Student: The target is 16S rRNA (guanine(966)-N(2))-methyltransferase RsmD from Eubacteriales: MRVISGSARGLKLKAPEGMNTRPTLDRIKESLFNMIAADMYDCRFLDLFSGSGAMGIECLSRGGQNAVFVDNNKESIDVIKQNINGAKVSDRAEVMSCDVTSAISKLAQKGKTFDVIFMDPPYDKGLVELSLQAIVKNNILSKDGYIIAEQSTEEEIPEIAGLKVTRVKEYRITRMTFLTYADEYGG

The starting minibinder is: NKILEFLKPKELFLTEEEFEEVFKENGMGLLARNVLRRLPEMPKGELTVILDIDGKTFKLTFIREGEGPDRTVRLVIEEITPEEAQ

Co-folded model of the target and the binder:
């Protein structure tokens, strides 16, 4: 997978073992960033279950303010750090080697909020719902921000108190669900 | 594409409230908020944002004009090459 646009355009990103670059994955990332491209300038980006860091690095390459990368897999953390260094965005990157709920709690204690939160958890383990609940509980999504959750199309679309689904995009076996604060909850 | 249609080359003069409304209506509300947050911090009241969308590159220049509650944002939108963005 390559950085598509911005200061690190064309950089080939390393991937953790078993997470290979494929034409379909590249097209999904391209489609996603075409949908959110206007939101990257000065964006505070949270990359949950980050894997290679591809999403957060793309944001930083496009002029994001900062990005936090969360993963609990040691190989993934090493790859994320290598890719951040290769993209020359280390000054705007924070890497957290821990589970998502711990990361979200720590970020909330620091008073951090994010404009775009991306998650790509392992399928069929309830981690999407757990992560979304933690985001709402800890209030780390900015008022006008949104969450993007990647799931298998075979999983249910999340229904979380305090959030509403604003967009759904499906690619054969993968679904991207966009969520914001529900109208009553956010205002 | 609603965003690509909005990004056709043009020059606009908007109050800050109009700027937020227009960008929100075109799916760019976060961009407007982030620009308004940064623009007061810029030494010359001028900010440039580069957007790469669907294989095209746009240069958005935001210029704070005037003072007080009625000040405006002048927006210049240009389509440029990737080389020009460097």
């Amino acid at each position: 997978m390559r950085v598509i646009s911005g200061s690190a355009r064309g950089l080939k990103l390393k991937a953790p073992e078993g997470m290979n670059t494929r034409p379909t994955l590249d097209r999904i990332k391209e489609s996603l960033f075409n949908m959110i491209a206007a939101d990257m300038y000065d964006c505070r980006f949270l990359d949950l279950f980050s894997g290679s860091g591809a999403m957060g690095i793309e944001c930083l390459s496009r002029g994001g303010q900062n990005a936090v990368f969360v993963d609990n897999n040691k190989e993934s953390i090493d790859v994320i750090k290598q890719n951040i260094n290769g993209a020359k965005v280390s000054d705007r990157a924070e890497v957290m080697s821990c589970d998502v709920t711990s990361a979200i709690s720590k970020l909330a204690q620091k008073g951090k909020t994010f404009d775009v939160i991306f998650m790509d958890p392992p399928y069929d383990k309830g981690l999407v719902e757990l992560s979304l609940q933690a985001i709402v509980k800890n209030n780390i999504l900015s008022k006008d921000g949104y969450i993007i959750a990647e799931q298998s199309t075979e999983e249910e679309i999340p229904e979380i108190a305090g959030l509403k689904v604003t967009r759904v995009k499906e690619y054969r076996i993968t679904r991207m669900t966009f969520l914001t604060y529900a109208d009553e909850y956010g205002g | 594409n609603k965003i690509l249609e909005f990004l056709k080359p043009k020059e606009l003069f908007l109050t800050e409230e109009e700027f937020e409304e227009v960008f929100k209506e075109n799916g760019m509300g976060l961009l407007a908020r982030n620009v308004l947050r940064r623009l007061p911090e810029m030494p010359k009241g001028e900010l440039t944002v580069i957007l790469d969308i669907d294989g095209k590159t746009f240069k958005l220049t935001f210029i704070r004009e005037g003072e007080g509650p009625d000040r405006t944002v002048r927006l210049v939108i240009e389509e440029i090459t990737p080389e020009e963005a460097q």

Tutor: All structures and binding effects here are computed predictions rather than measurements.

Student: What happens with L to Y at position 30 and R to K at position 38, both in the binder's third helix?

Tutor: This variant is expected to be a much weaker binder. L30 lies against the target's D39, D115, D144 and Y146. Tyrosine adds a hydrogen bond to D115 but leaves D144 and Y146, and binder R33 loses its salt bridge to D115. K38 still pairs with target D42, so the bulky ring is the likelier cause, though neither replacement is isolated.

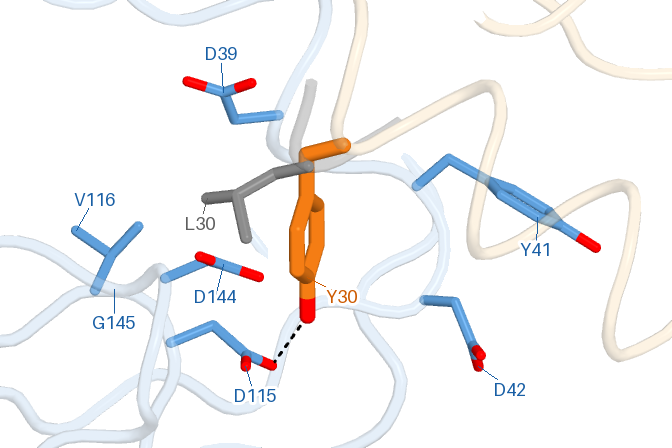
L to Y at position 30 near target D39, D115 and D144, with old side chains gray, new ones orange and target residues blue. The close-ups each come from a single predicted structure, whose polar contacts are dashed; the text counts only contacts that most of the models share.

Student: And L to P at position 47 with V to T at position 49, in the second strand?

Tutor: Expect a far weaker binder. Both original side chains rest against target Y41. Proline hardly reaches that ring and suits strands poorly, while threonine keeps contact but puts a hydroxyl into a probably hydrophobic patch.

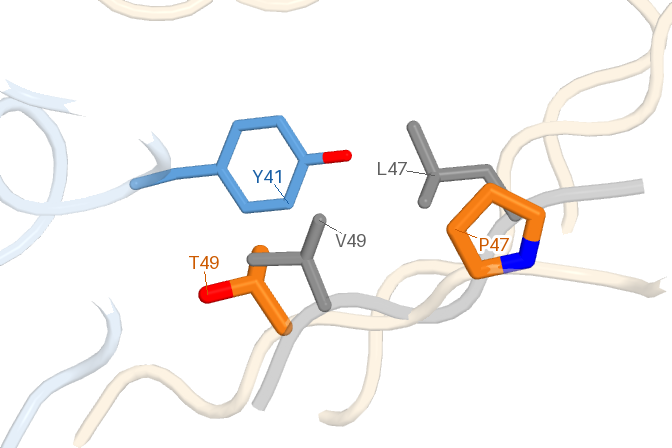
L to P at position 47 and V to T at position 49, beside target Y41.

Student: What about M to Y at position 28 and I to N at position 53?

Tutor: Again, a much weaker binder is expected. In the third helix, Y28 touches target A38 as methionine does. In the second strand, N53 trades isoleucine's contact with target A37 for a hydrogen bond to the backbone of target N34, perhaps poor compensation for lost nonpolar contact.

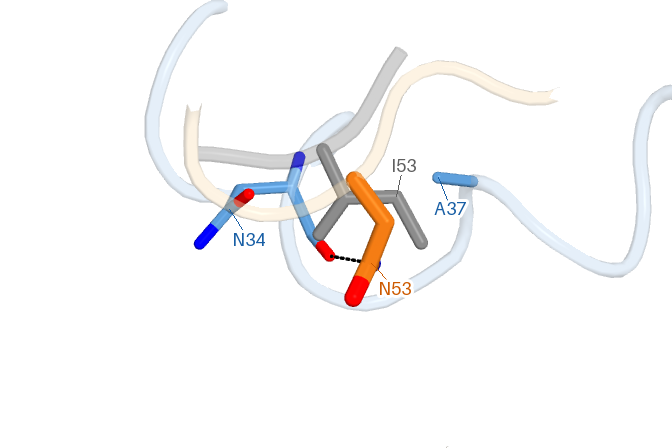
I to N at position 53, with target N34 and A37.

Student: Suppose we take L to Y at position 47 and D to T at position 54.

Tutor: That is expected to make a far weaker binder. Y47 stays against target Y41 and adds a hydrogen bond. However, D54, in the loop after the second strand, has a backbone hydrogen bond to target N34, whereas threonine only touches it. That loss may matter.

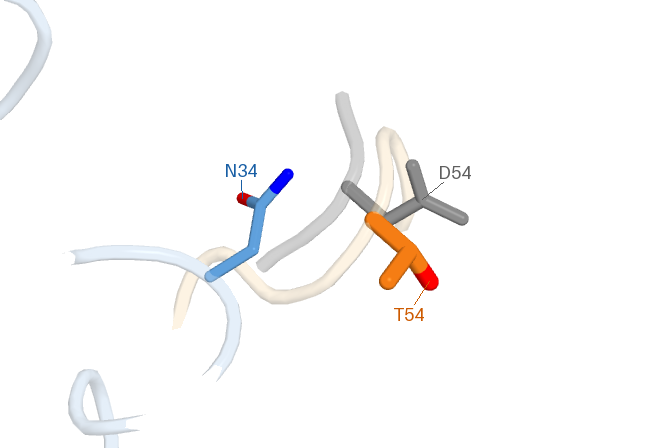
D to T at position 54, next to target N34.

Student: How about K to T at loop position 8 and L to M at position 30?

Tutor: This variant is expected to be a stronger binder, and it becomes the parent. Position 8 has no steady target contact either way. M30 keeps D39, D115 and Y146 but leaves D144, and binder N34 gains contact with target Y41. Flexible methionine may fit more comfortably, though either replacement could contribute.

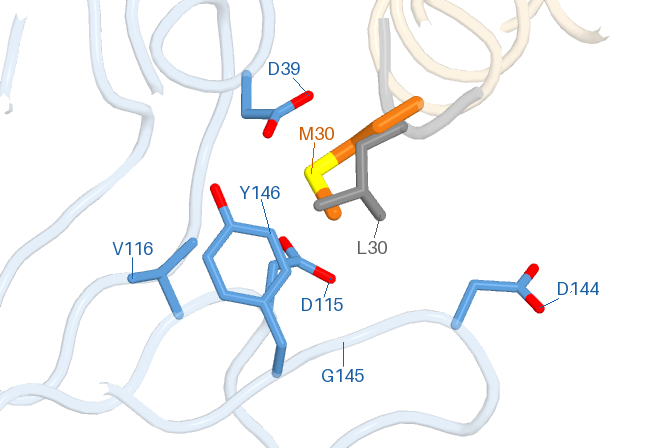
L to M at position 30, among target D39, D115, D144 and Y146.

Student: What of R to I at position 38 with P to E at loop position 82?

Tutor: A much weaker binder than the new parent is expected. Isoleucine still touches target Y41 and D42 but cannot form arginine's salt bridge, and binder R37 loses its hydrogen bond to D42's backbone. E82 gains a salt bridge to target R9, evidently without making up the difference.

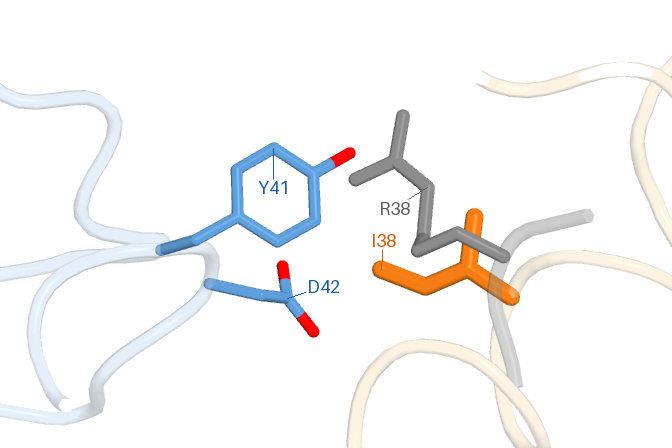
R to I at position 38, beside target Y41 and D42.

Student: And V to F at position 35 with R to Y at position 38?

Tutor: It is expected to be a far weaker binder, and the prediction cannot place it reliably on the target. In the parent, both helix residues touch target Y41. Larger rings might crowd it, but there are no dependable new contacts to judge by.

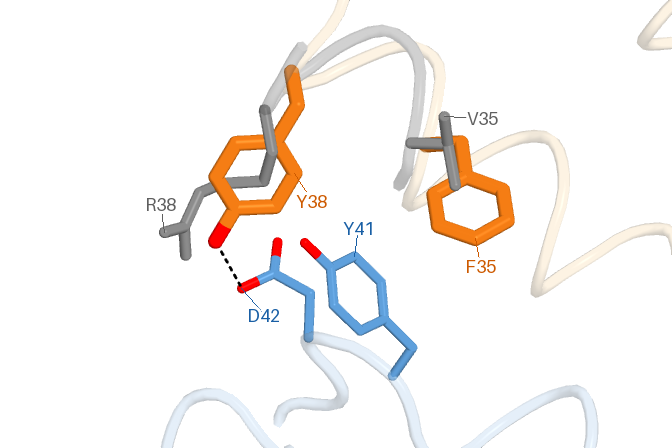
V to F at position 35 and R to Y at position 38, with target Y41 and D42.

Student: What comes of G to K at position 29 and R to F at loop position 71?

Tutor: The result is expected to be a stronger binder, so both replacements join the parent. G29, in the third helix, has no steady contact, whereas lysine forms a salt bridge with target D144. That plausibly explains the gain, although position 71, which has no steady target contact before or after, could act indirectly.

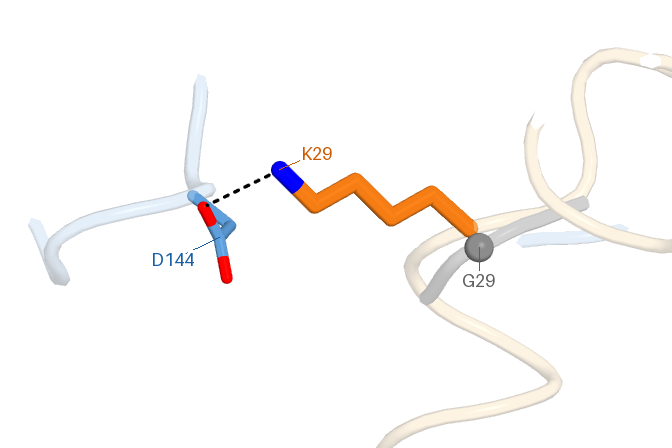
G to K at position 29, with target D144.

Student: How does R to N at position 38 fare with K to R at position 59, in the third strand?

Tutor: It is expected to bind about as well as the parent, which stays. Asparagine swaps the salt bridge for hydrogen bonds to target Y41 and D42, suggesting that polar bonding can substitute for charge here. Neither residue at 59 steadily touches the target.

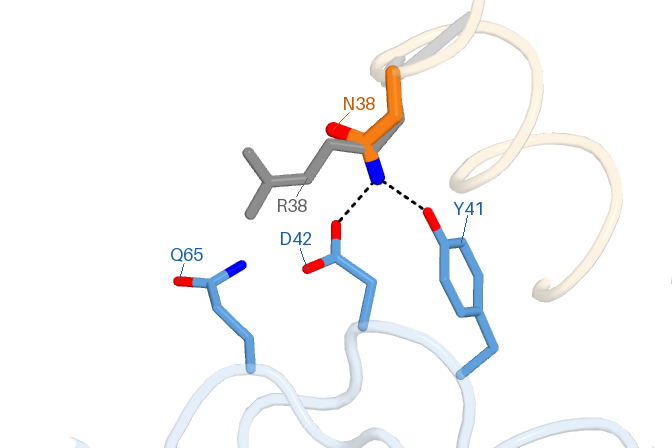
R to N at position 38, near target Y41, D42 and Q65.

Student: And R to N at position 38 with D to E at position 54?

Tutor: Predicted binding is essentially unchanged. N38 makes the same hydrogen bonds. E54 loses the side-chain hydrogen bond that the parent's D54 makes to target N34, but keeps the backbone one, which may matter more.

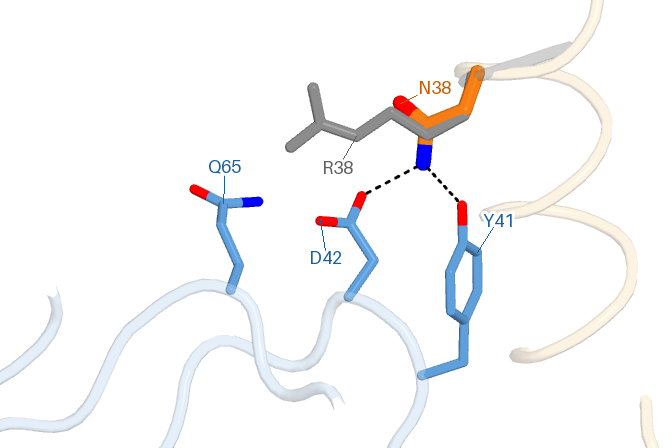
R to N at position 38, with target Y41, D42 and Q65.

Student: What if D to E at position 54 comes with G to K at loop position 45?

Tutor: This is expected to be neither a stronger nor a weaker binder. E54 again holds target N34 through the backbone. Lysine at 45, like glycine, finds no steady partner on the target.

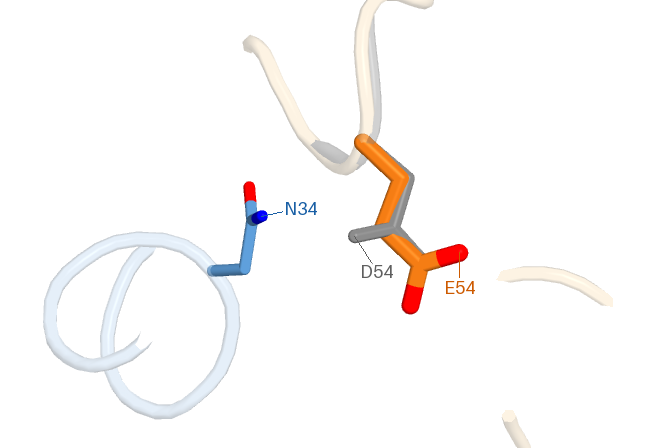
D to E at position 54, beside target N34.

Student: And D to E at both positions 52 and 54?

Tutor: Expected binding stays about level, so the parent is retained. In the second strand, E52 preserves aspartate's hydrogen bond to target S5 and its backbone bond to target R62, while E54 behaves as before. Both sites seem to accommodate a longer acid.

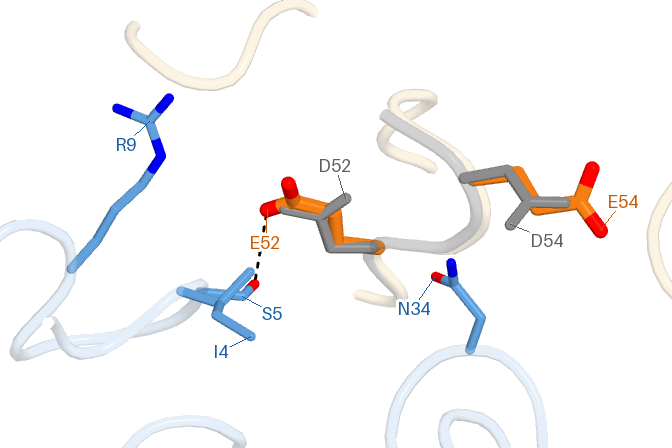
D to E at positions 52 and 54, with target I4, S5, R9 and N34.

Student: What about I to A at position 3, in the first helix, and M to Y at position 30?

Tutor: This one is expected to be a weaker binder. Alanine loses a glancing contact with target A38. Y30 leaves target D115 and hydrogen bonds to the backbone of D144, while binder K29 loses its salt bridge there. Tyrosine at 30 again seems to disturb a neighbor's charge pairing.

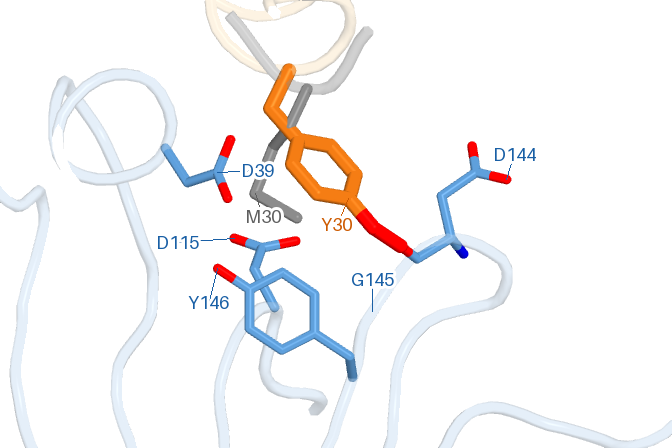
M to Y at position 30, among target D39, D115, D144 and Y146.

Student: Take R to Y at position 37 with V to A at position 49.

Tutor: We expect a much weaker binder. R37, in the third helix, grips target D42 through a salt bridge and a hydrogen bond to its backbone, despite the like charge of target R44 nearby. Tyrosine makes no steady contact. A49 still touches target Y41, but offers less surface.

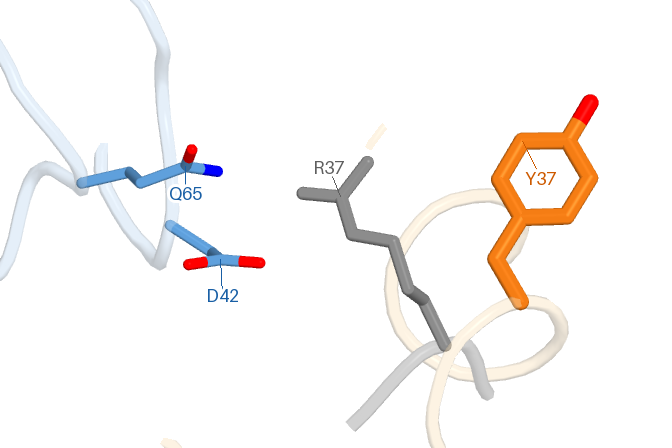
R to Y at position 37, near target D42 and Q65.

Student: And L to K at position 31 with Q to L at position 86?

Tutor: A far weaker binder is expected, with no trustworthy bound arrangement. In the parent, L31 in the third helix leans on target Y41, while terminal Q86 just grazes target S7. Putting charge into the nonpolar patch around Y41 is the more plausible cause.

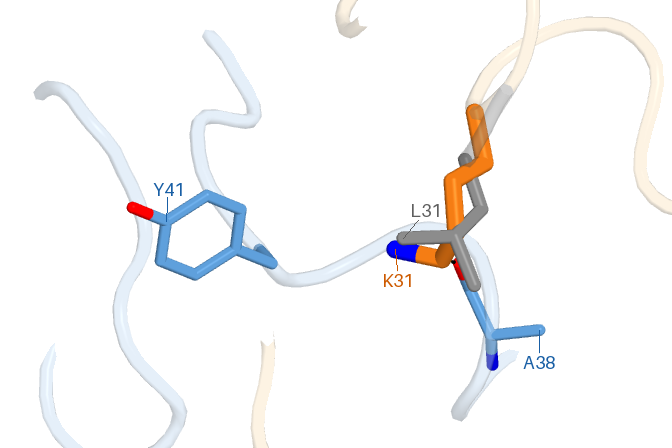
L to K at position 31, with target A38 and Y41.

Student: What about M to Q at position 30 and R to Y at position 37?

Tutor: Together they are expected to give a much weaker binder. Glutamine only skims target D39, D115 and D144 and loses Y146. Y37 again abandons target D42, and binder R33 shifts its salt bridge from D115 to D144. Either replacement could be costly.

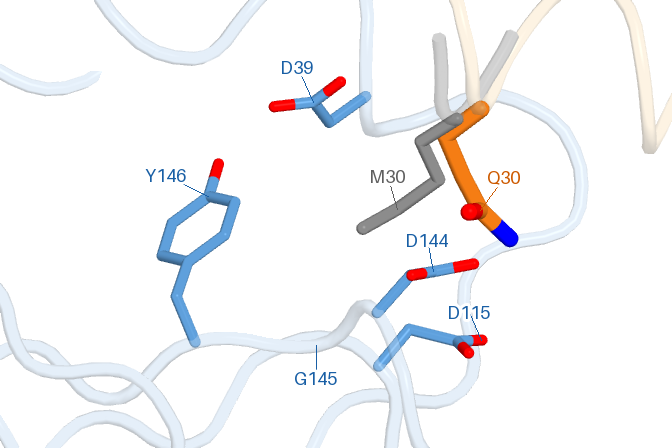
M to Q at position 30, near target D39, D115, D144 and Y146.

Student: How about K to N at position 29 and R to V at position 38?

Tutor: The variant is expected to be a weaker binder. Short, neutral N29 scarcely reaches target D144, and V38 touches target D42 without bonding to it and leaves Y41. Both salt bridges go, apparently with nothing polar to stand in for them.

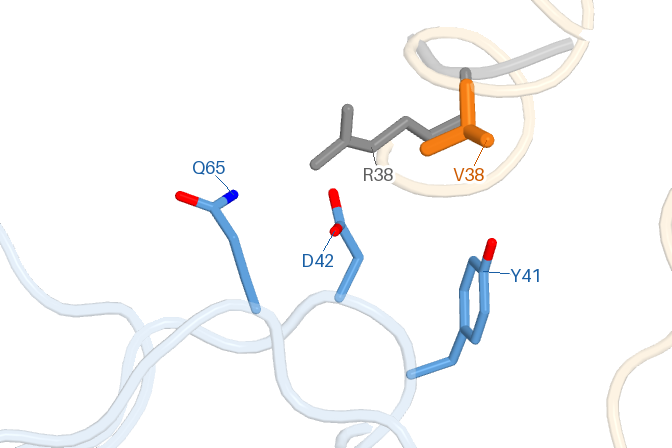
R to V at position 38, beside target Y41, D42 and Q65.

Student: And L to N at position 51, in the second strand, with D to P at position 54?

Tutor: Expect a far weaker binder. Position 51 only brushes target A37 and A38 either way. Proline, which has no backbone NH, loses the hydrogen bonding to target N34, and binder I53 slips off A37. As with threonine at 54, losing the backbone bond may be important.

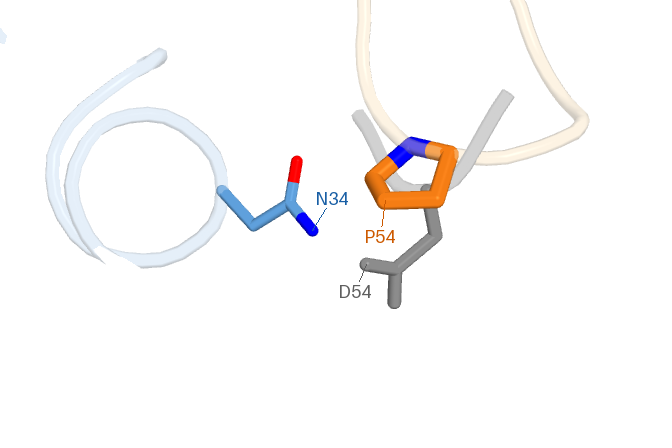
D to P at position 54, next to target N34.

Student: Which design comes out best, and what does this target want?

Tutor: The best carries K to T at position 8, G to K at position 29, L to M at position 30 and R to F at position 71. It is expected to be a stronger binder than the start, with a confidently predicted interface: NKILEFLTPKELFLTEEEFEEVFKENGMKMLARNVLRRLPEMPKGELTVILDIDGKTFKLTFIREGEGPDFTVRLVIEEITPEEAQ

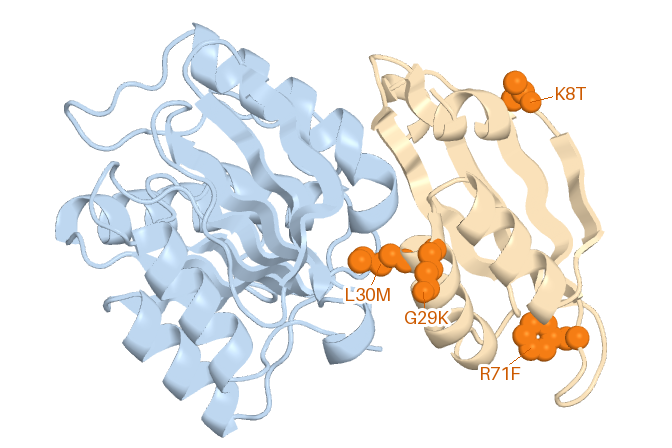
The final complex, with the target pale blue, the binder pale orange and side chains that differ from the start as orange spheres.

Tutor: Replacements come in pairs, so individual preferences are inferences. The predictions favor moderately sized hydrophobic side chains at binder positions 31, 47 and 49 around target Y41, valine at 35, isoleucine at 53 against target A37, and methionine at 30 beside target Y146.

They also favor positive charges facing the target's acids: binder K29 to D144, R33 to D115 and R37 to D42. Position 38 accepts arginine or hydrogen-bonding asparagine. Aspartate or glutamate suits 52 and 54, preserving backbone bonds to target R62 and N34.

They disfavor aromatic rings at 30, 37 and 38, purely nonpolar side chains at 38, charge at 31, proline at 47 or 54, and giving up hydrophobic contact or a neighbor's salt bridge for a new hydrogen bond.